# Mutating an antibody Fv against a DUF721 domain

The starting design is an antibody Fv that sits on a largely helical face of a DUF721 domain-containing protein from Bacteroidota. A structure prediction model produced every structure and binding outcome here, and none was measured.

Target sequence: MRKSNEQSLGEVIQQFIKAYKIEDKITEVQINSAWGKVMGAQIQSFTEKIVFKDKVLTVYLRSAPLREELSMARTKIIEKLNEEVKKKAVKELVFK

Starting design: VH: QVQLQQPGAELVKPGTSMKLSCKASGYTSTDALMHWVKQRPGQGLEWIGMIVPESGNTKYNENFKSKATLTVDKSSSTAYMQFSSLTSEDSAVYYCVREDVDFPGFNSSGFYWGQGTTLTVSS VL: DIVLTQSPASLAVSLGQRATISCRASESVSVFGVSMLHWYQQKPGQPPKLLIFRASNLASGIPVRFSGSGSRTDFTLTINPVEADDVATYYCHQTFYHPETFGSGTKLEIK

Co-folded model of the target and the binder:
């Protein structure tokens, strides 16, 4: 059934943008919790921050050897993260 | 080898605060975690928390969040645990523990224990 | 929090025999096939001494009569043969999850 003519296209677009931003923040919190659970306390302790945007997870690590090690396991890490959050949230994984 | 130096004993009055030190010496590798562990006389081991010396990042056992604050002075290679408002329940041996991390396989590569500080909280 | 259940709580073993100590974790303590489960020996008035790290790796300076096995949730420390110097309390320790936790200990005595 069609929505009332009182709601403009601009209002619908803004409602969608707000919902998308809220869902992204919820997913980022879920991924942050899953990161520690999947990777363990040592790797979580060396994780400076996590940024999730447009299905790309960027993980900031101060340790260059750790970045190299995890980069060789990207596909497996993505699989385990998505399994933990029970959805295909992460498409790409970047270590910085 | 890595050595961790702690004061052997401290005697303090209830209600005070104090800071325990743990000085690392010898060659140390790049990636490390510093942990603190409590052991009451004749009892088991309790993890208090950890600090990443390089970044200052901390994590605490929930049971110790209101009791202990972990810090590091990188220039002197010294980790500290500061107590708030001591009680007799805080009387114990306190260990600092350095964990080195090696990257083939995301592995802990060494655990180095200090000799412990025996803290006695008594009036 | 991960509960580490050690069994037995105490153990009496004849010199020259095998001692077996079990540690069971309430959840898996393994990542990518590596178990973050460690074993320590502690004698009165001393800090814990690392015996085995990551389930099965012998720490530097520890005799080969100490060995560790297991993965995920079930771990075993084996002392074979037992010697008089092995009278101590033994702890397992997991570092995979915060808070890190220790088992309640197993006292080994010579009978």
């Amino acid at each position: 059934m069609r929505k009332s003519n009182e709601q403009s296209l601009g209002e619908v677009i803004q409602q969608f943008i707000k919902a998308y931003k809220i869902e992204d923040k919820i997913t980022e919190v879920q991924i942050n919790s899953a990161w520690g659970k999947v990777m363990g306390a040592q790797i979580q302790s060396f994780t400076e921050k996590i940024v999730f945007k447009d299905k790309v997870l960027t993980v900031y690590l101060r340790s260059a050897p750790l970045r190299e090690e995890l980069s060789m396991a990207r596909t497996k890490i993505i699989e385990k993260l998505n399994e933990e959050v029970k959805k295909k949230a992460v498409k790409e994984l970047v270590f910085k | 080898q890595v050595q961790l130096q702690q004061p052997g004993a401290e005697l303090v009055k209830p209600g005070t605060s104090m800071k325990l030190s743990c000085k690392a010496s010898g060659y140390t590798s790049t990636d490390a975690l510093m942990h603190w562990v409590k052991q009451r006389p004749g009892q088991g081991l309790e993890w208090i928390g950890m600090i990443v010396p390089e970044s200052g990042n901390t994590k605490y056992n929930e049971n110790f969040k209101s009791k202990a604050t972990l810090t590091v002075d990188k220039s002197s290679s010294t980790a500290y645990m500061q107590f708030s408002s001591l009680t007799s329940e805080d009387s114990a041996v306190y260990y600092c523990v350095r964990e080195d991390v090696d990257f083939p396989g995301f592995n802990s590569s060494g655990f180095y224990w200090g000799q412990g500080t025996t803290l006695t909280v008594s009036s | 929090d991960i509960v580490l259940t050690q069994s037995p709580a105490s153990l009496a073993v004849s010199l020259g025999q095998r001692a077996t100590i079990s540690c069971r974790a309430s959840e898996s303590v393994s990542v990518f096939g590596v178990s973050m489960l460690h074993w320590y020996q502690q004698k009165p008035g001393q800090p814990p001494k690392l015996l085995i790290f990551r389930a099965s790796n012998l720490a530097s300076g520890i005799p080969v009569r100490f060995s560790g096995s297991g993965s995920r949730t079930d771990f075993t420390l084996t002392i074979n043969p037992v010697e008089a110097d092995d009278v101590a309390t033994y702890y397992c320790h997991q570092t995979f999850y915060h808070p890190e936790t220790f088992g309640s200990g197993t006292k080994l005595e010579i009978k």

Numbering runs sequentially along each chain rather than following an antibody scheme. Binder residues are labelled VH or VL, and unlabelled residues belong to the target.

In CDR-H1 and CDR-H2, VH L33, VH M50 and VH V52 cover S45 and F46, while VH E54 forms a salt bridge with R62. From CDR-H3, VH F103 lies against P65 and L66, and VH F106 against I43 and L66. VH E99 and VL T95 both hydrogen-bond to Q42. VL F32 rests on M39, K76 and I77, and the tip of CDR-L3 runs alongside K37 to A41.

Each variant is built on the best design so far and compared with it.

## VH S55L + VL T95G

This variant is predicted to bind far worse, and no reliable pose emerges. VH S55, in CDR-H2, only grazes E48 and R62, whereas VL T95, in CDR-L3, makes backbone and side-chain hydrogen bonds to Q42. Leucine puts a greasy group near charges, and glycine removes a hydroxyl and loosens the loop. Either could be responsible, and neither is kept.

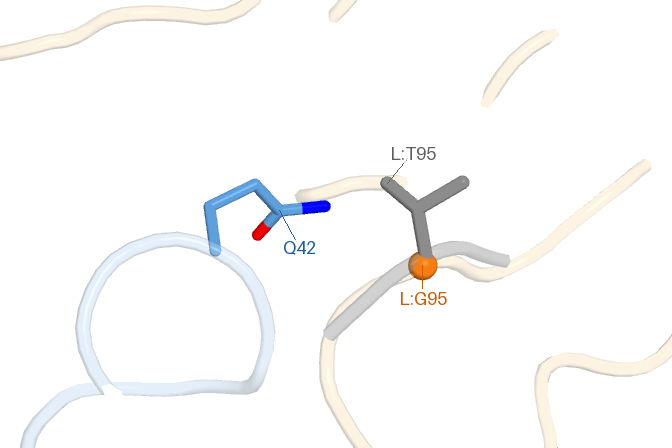
VL T95G near Q42, laid onto the earlier design's pose, with the old side chain gray, the new one orange and target residues blue. Throughout, dashed lines are the polar contacts of just the one model drawn; only those that persist from model to model count as bonds in the text.

## VL T95P

Proline alone also gives a far poorer predicted binder, with no dependable pose. It lacks threonine's hydroxyl and backbone NH, and it restricts the backbone. The cause may be an altered CDR-L3 shape as much as lost bonds to Q42. VL T95 stays.

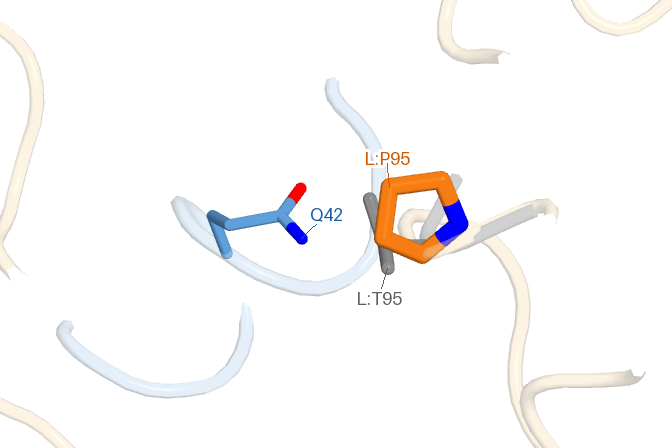
VL T95P near Q42, laid onto the earlier design's pose.

## VH E54S + VL F32Q

The pair is predicted to bind far worse and cannot be placed with confidence. Serine gives up the salt bridge to R62. Glutamine replaces the CDR-L1 ring lying on M39, K76 and I77, a patch that probably favors a nonpolar partner. The two effects cannot be separated, and both mutations are dropped.

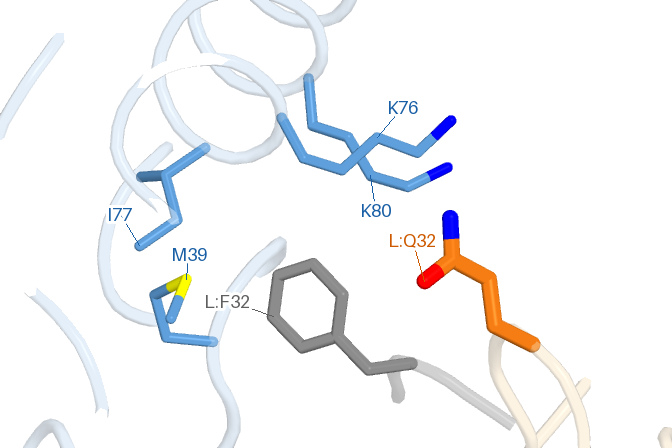
VL F32Q laid onto the earlier design's pose, beside M39, K76, I77 and K80.

## VH T30P + VH F103W

This variant is predicted to bind better and becomes the best design so far. VH W103 keeps phenylalanine's contacts with P65 and L66 and also reaches I43 and F46, so the larger ring plausibly fills this hydrophobic surface more completely. VH position 30 has no lasting target contact before or after, although proline could help by stiffening CDR-H1.

The partners of Q42 also change: VH V101 and VH S108 engage it, while VL T95 lets go. The VL T95 hydrogen bonds therefore seem dispensable, which favors loop shape as the explanation for the VL T95P result.

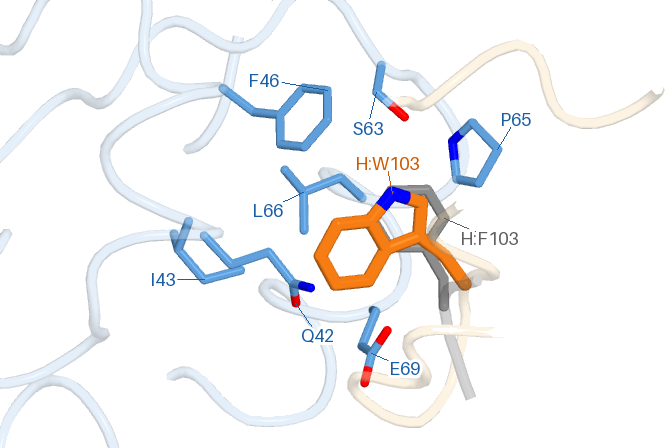
VH F103W among Q42, I43, F46, S63, P65, L66 and E69.

## VH F106V + VL H98R

Predicted binding is about the same, so neither mutation is adopted. VH V106 still touches I43 and E69 but loses L70 and the backbone hydrogen bond to E69. VL R98, in CDR-L3, keeps histidine's contact with A41 and adds a hydrogen bond to S45, while VH M50 loses touch with S45. Gains and losses may cancel, or both mutations may be mild.

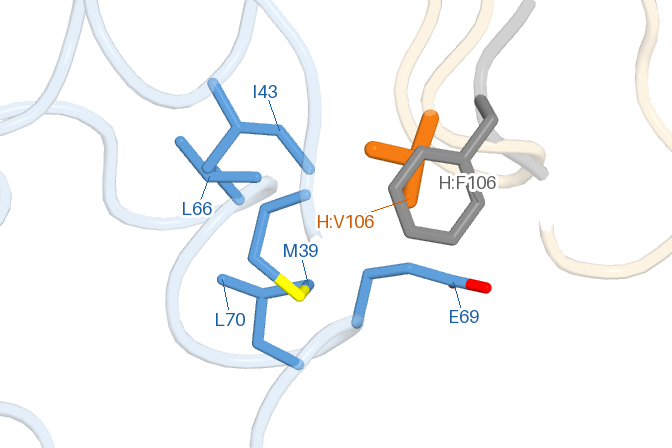
VH F106V with M39, I43, L66, E69 and L70.

## VH D31Y + VH L33I

These CDR-H1 mutations make a far poorer predicted binder with no trustworthy pose, and both are discarded. In the best design so far, both positions touch F46, and VH D31 also hydrogen-bonds to S63. Tyrosine adds bulk and removes a charge, while isoleucine moves a branch closer to the backbone. Either might upset the fit around F46.

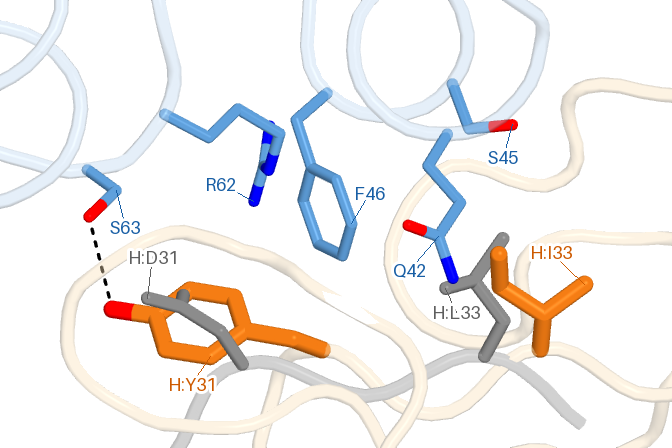
VH D31Y and VH L33I near Q42, S45, F46, R62 and S63.

## VL Y97L

Leucine here is predicted to bind better and is carried forward. The tyrosine lay against K37 and hydrogen-bonded to its backbone, whereas leucine only brushes G36, K37, G40 and A41. Meanwhile, VL V31 replaces VL F96 as a partner for M39. These contacts do not readily explain the gain, though a smaller side chain may let the light-chain loops settle more comfortably.

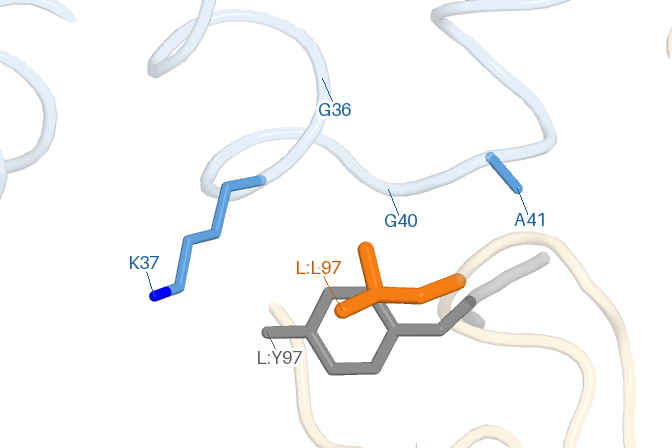
VL Y97L alongside G36, K37, G40 and A41.

## VH D31Y

On its own, this mutation leaves predicted binding essentially unchanged and is not kept. Aspartate sat against F46, while tyrosine only skims F46, S63 and P65. VH W103 loses I43 and F46 as VH F106 picks up F46 and L66. This tolerance casts suspicion on VH L33I in the earlier pair, although the background now includes VL Y97L.

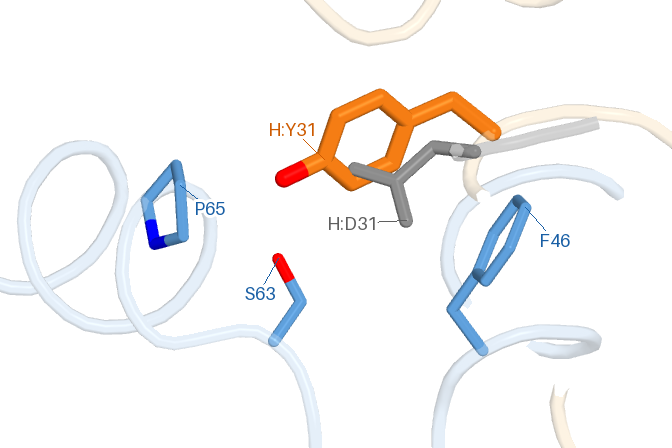
VH D31Y near F46, S63 and P65.

## VH M50K + VH P104E

The variant is predicted to bind far worse and is set aside. At VH position 50, in CDR-H2, methionine's packing on S45 becomes a lysine hydrogen bond. In CDR-H3, proline's contact with E69 shrinks to a glancing one with glutamate. The backbone bond from VH F106 to E69 disappears, as does the bond from VH N57 to the S45 backbone. Burying lysine's charge and placing an acid near E69 are both plausible costs.

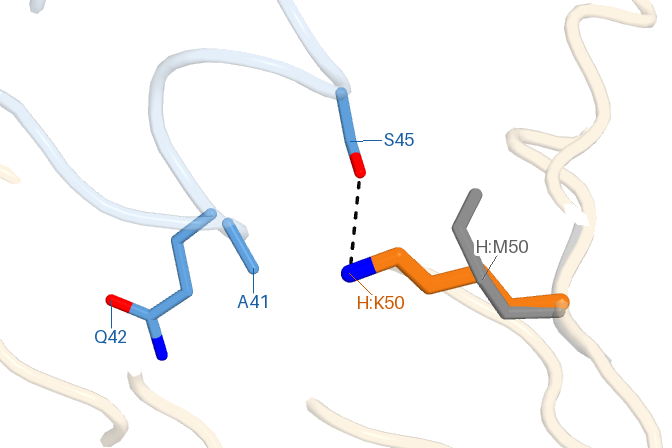
VH M50K with A41, Q42 and S45.

## VH F106D + VL F32E

The result is a far poorer predicted binder whose pose is unreliable, so neither mutation is kept. VH F106 had covered M39, I43 and L70, and VL F32 had covered M39, K76, I77 and K80. Both now bring carboxylates, which are costly to strip of water. Glutamate might seem suited to the two lysines, but the ring probably uses their hydrocarbon stems.

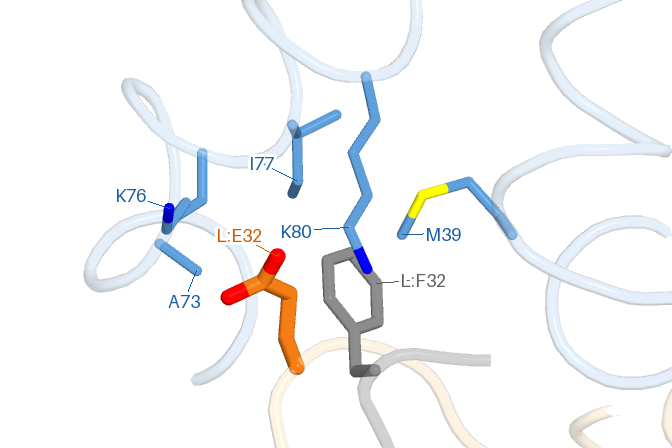
VL F32E beside M39, A73, K76, I77 and K80.

## VH V101T + VL F32H

This pair, too, is predicted to bind far worse, yields no convincing pose and is dropped. Threonine puts a hydroxyl where the CDR-H3 valine met Q42 and F46. Histidine offers M39, K76, I77 and K80 a smaller, more polar ring. All three polar replacements of VL F32 accompany a steep predicted loss, which suggests that hydrophobicity matters there, though each comes with a second mutation.

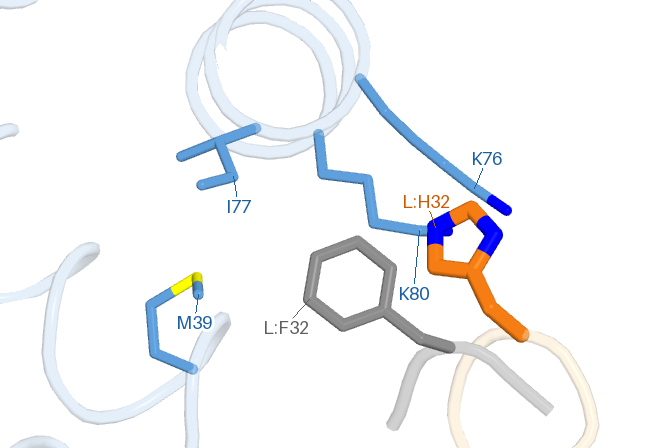
VL F32H laid onto the earlier design's pose, next to M39, K76, I77 and K80.

## VH M50Y

Tyrosine alone makes a far poorer predicted binder, without a credible pose, so methionine stays. VH M50 fits against S45, where a broad, rigid ring may not have room. Together with the lysine variant, this suggests a site suited to a flexible, uncharged side chain.

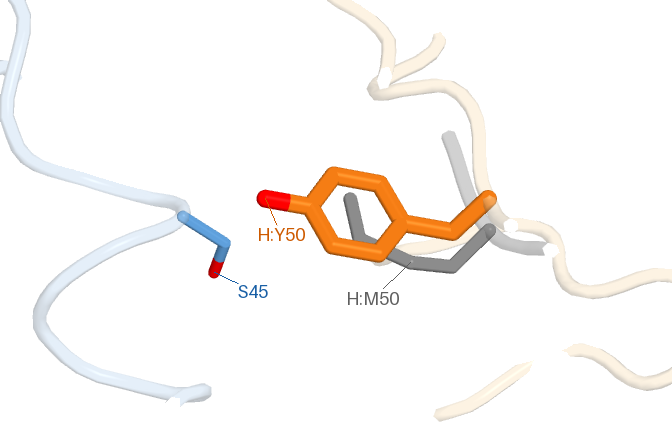
VH M50Y next to S45.

## VH N107L + VL F96K

This variant is predicted to bind better, and both mutations are carried forward. VH N107, in CDR-H3, scarcely met Q42, and leucine makes no persistent target contact. VL K96 gives up phenylalanine's packing on G40 but preserves the backbone hydrogen bond with A41, which needs no particular side chain.

Elsewhere, VH W103 gains a hydrogen bond to S63 and VL T95 regains its backbone bond to Q42, while VH P104, VH F106 and VH S108 lose interactions with E69 or Q42. The benefit may come from the loops repositioning, and it cannot be assigned to either mutation.

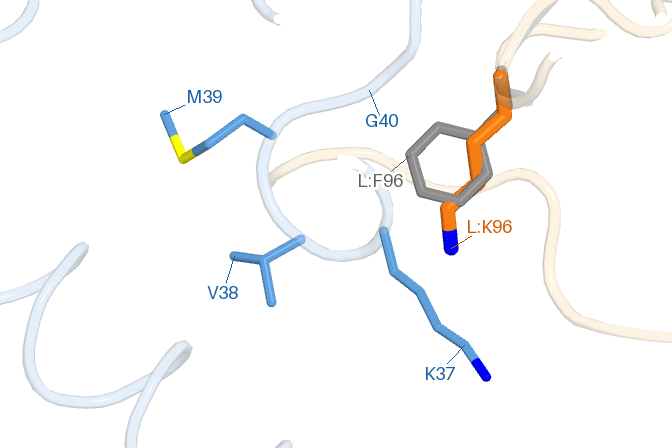
VL F96K near K37, V38, M39 and G40.

## VH F106A + VL L97T

The pair is predicted to bind worse and is not retained. Of phenylalanine's partners I43, E69 and L70, alanine reaches only I43. VL T97 just brushes A41, where leucine also skimmed G36 and K37. VH D31 loses F46 and S63 as well. Since valine was tolerated at VH position 106, alanine may be too small, though the threonine could contribute.

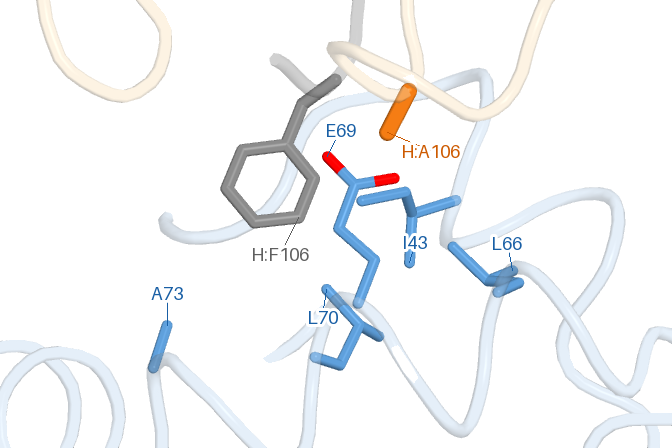
VH F106A with I43, L66, E69, L70 and A73.

## VH P104G

Glycine makes no clear difference to predicted binding, and proline stays. Both residues only graze E69. VH G105 loses its backbone bond to E69 while VH W103 gains contact with it, perhaps an even trade. Proline's rigidity appears unnecessary here.

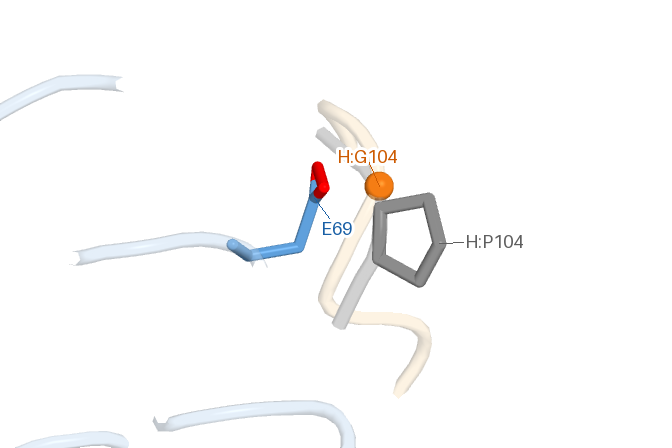
VH P104G beside E69.

## VH E99V

Valine gives a poorer predicted binder, so glutamate is retained. The hydrogen bond from VH E99 to Q42 is replaced by a faint touch. VH W103 also loses Q42, F46 and its bond to S63, and new backbone bonds from VH F106 to Q42 and E69 apparently do not compensate. The glutamate may both satisfy the Q42 amide and help position CDR-H3.

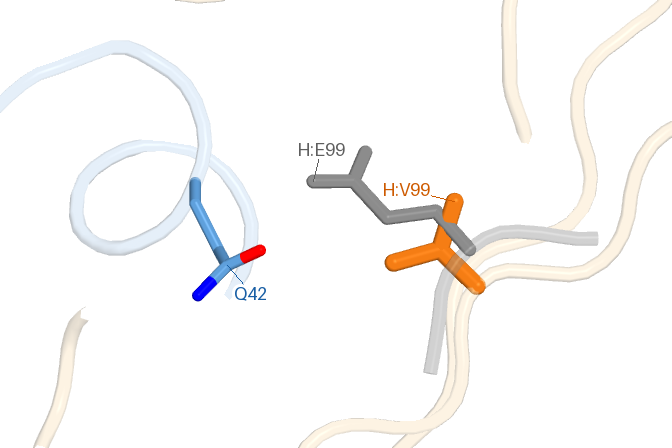
VH E99V beside Q42.

## The final design

The best design overall carries VH T30P + VH F103W + VH N107L + VL F96K + VL Y97L. It is predicted to bind far better than the starting design, and its interface is modelled with confidence.

Final design: VH: QVQLQQPGAELVKPGTSMKLSCKASGYTSPDALMHWVKQRPGQGLEWIGMIVPESGNTKYNENFKSKATLTVDKSSSTAYMQFSSLTSEDSAVYYCVREDVDWPGFLSSGFYWGQGTTLTVSS VL: DIVLTQSPASLAVSLGQRATISCRASESVSVFGVSMLHWYQQKPGQPPKLLIFRASNLASGIPVRFSGSGSRTDFTLTINPVEADDVATYYCHQTKLHPETFGSGTKLEIK

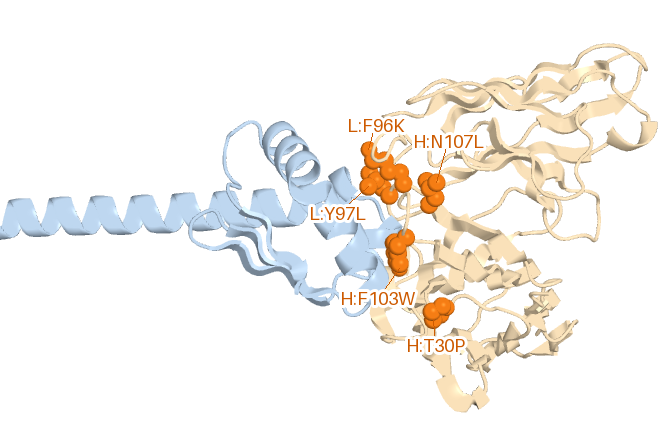
The whole final complex, with the target pale blue, the binder pale orange and side chains that differ from the start as orange spheres.

## What this target wants from a binder

The predictions favor hydrophobic cover on two patches. On the surface formed by I43, F46, P65, L66 and L70, they favor a large aromatic at VH position 103 and a nonpolar residue bigger than alanine at VH position 106. Across M39, K76, I77 and K80, they favor phenylalanine at VL position 32. These preferences are inferred from paired mutations.

Single mutations support keeping methionine at VH position 50 against S45, a hydrogen-bonding glutamate at VH position 99 for Q42, and threonine rather than proline at VL position 95. They also favor leucine over tyrosine at VL position 97. VH L33 beside F46 is probably worth preserving, whereas VH positions 31 and 104 tolerate some change. VL position 96 can hold A41 through its backbone without an aromatic side chain.

The modelled outcomes argue against polar or charged groups on the hydrophobic patches and against a bulky ring at VH position 50. They also caution against judging a mutation by its direct contacts alone, since VL Y97L gives up a hydrogen bond and is still predicted to bind better.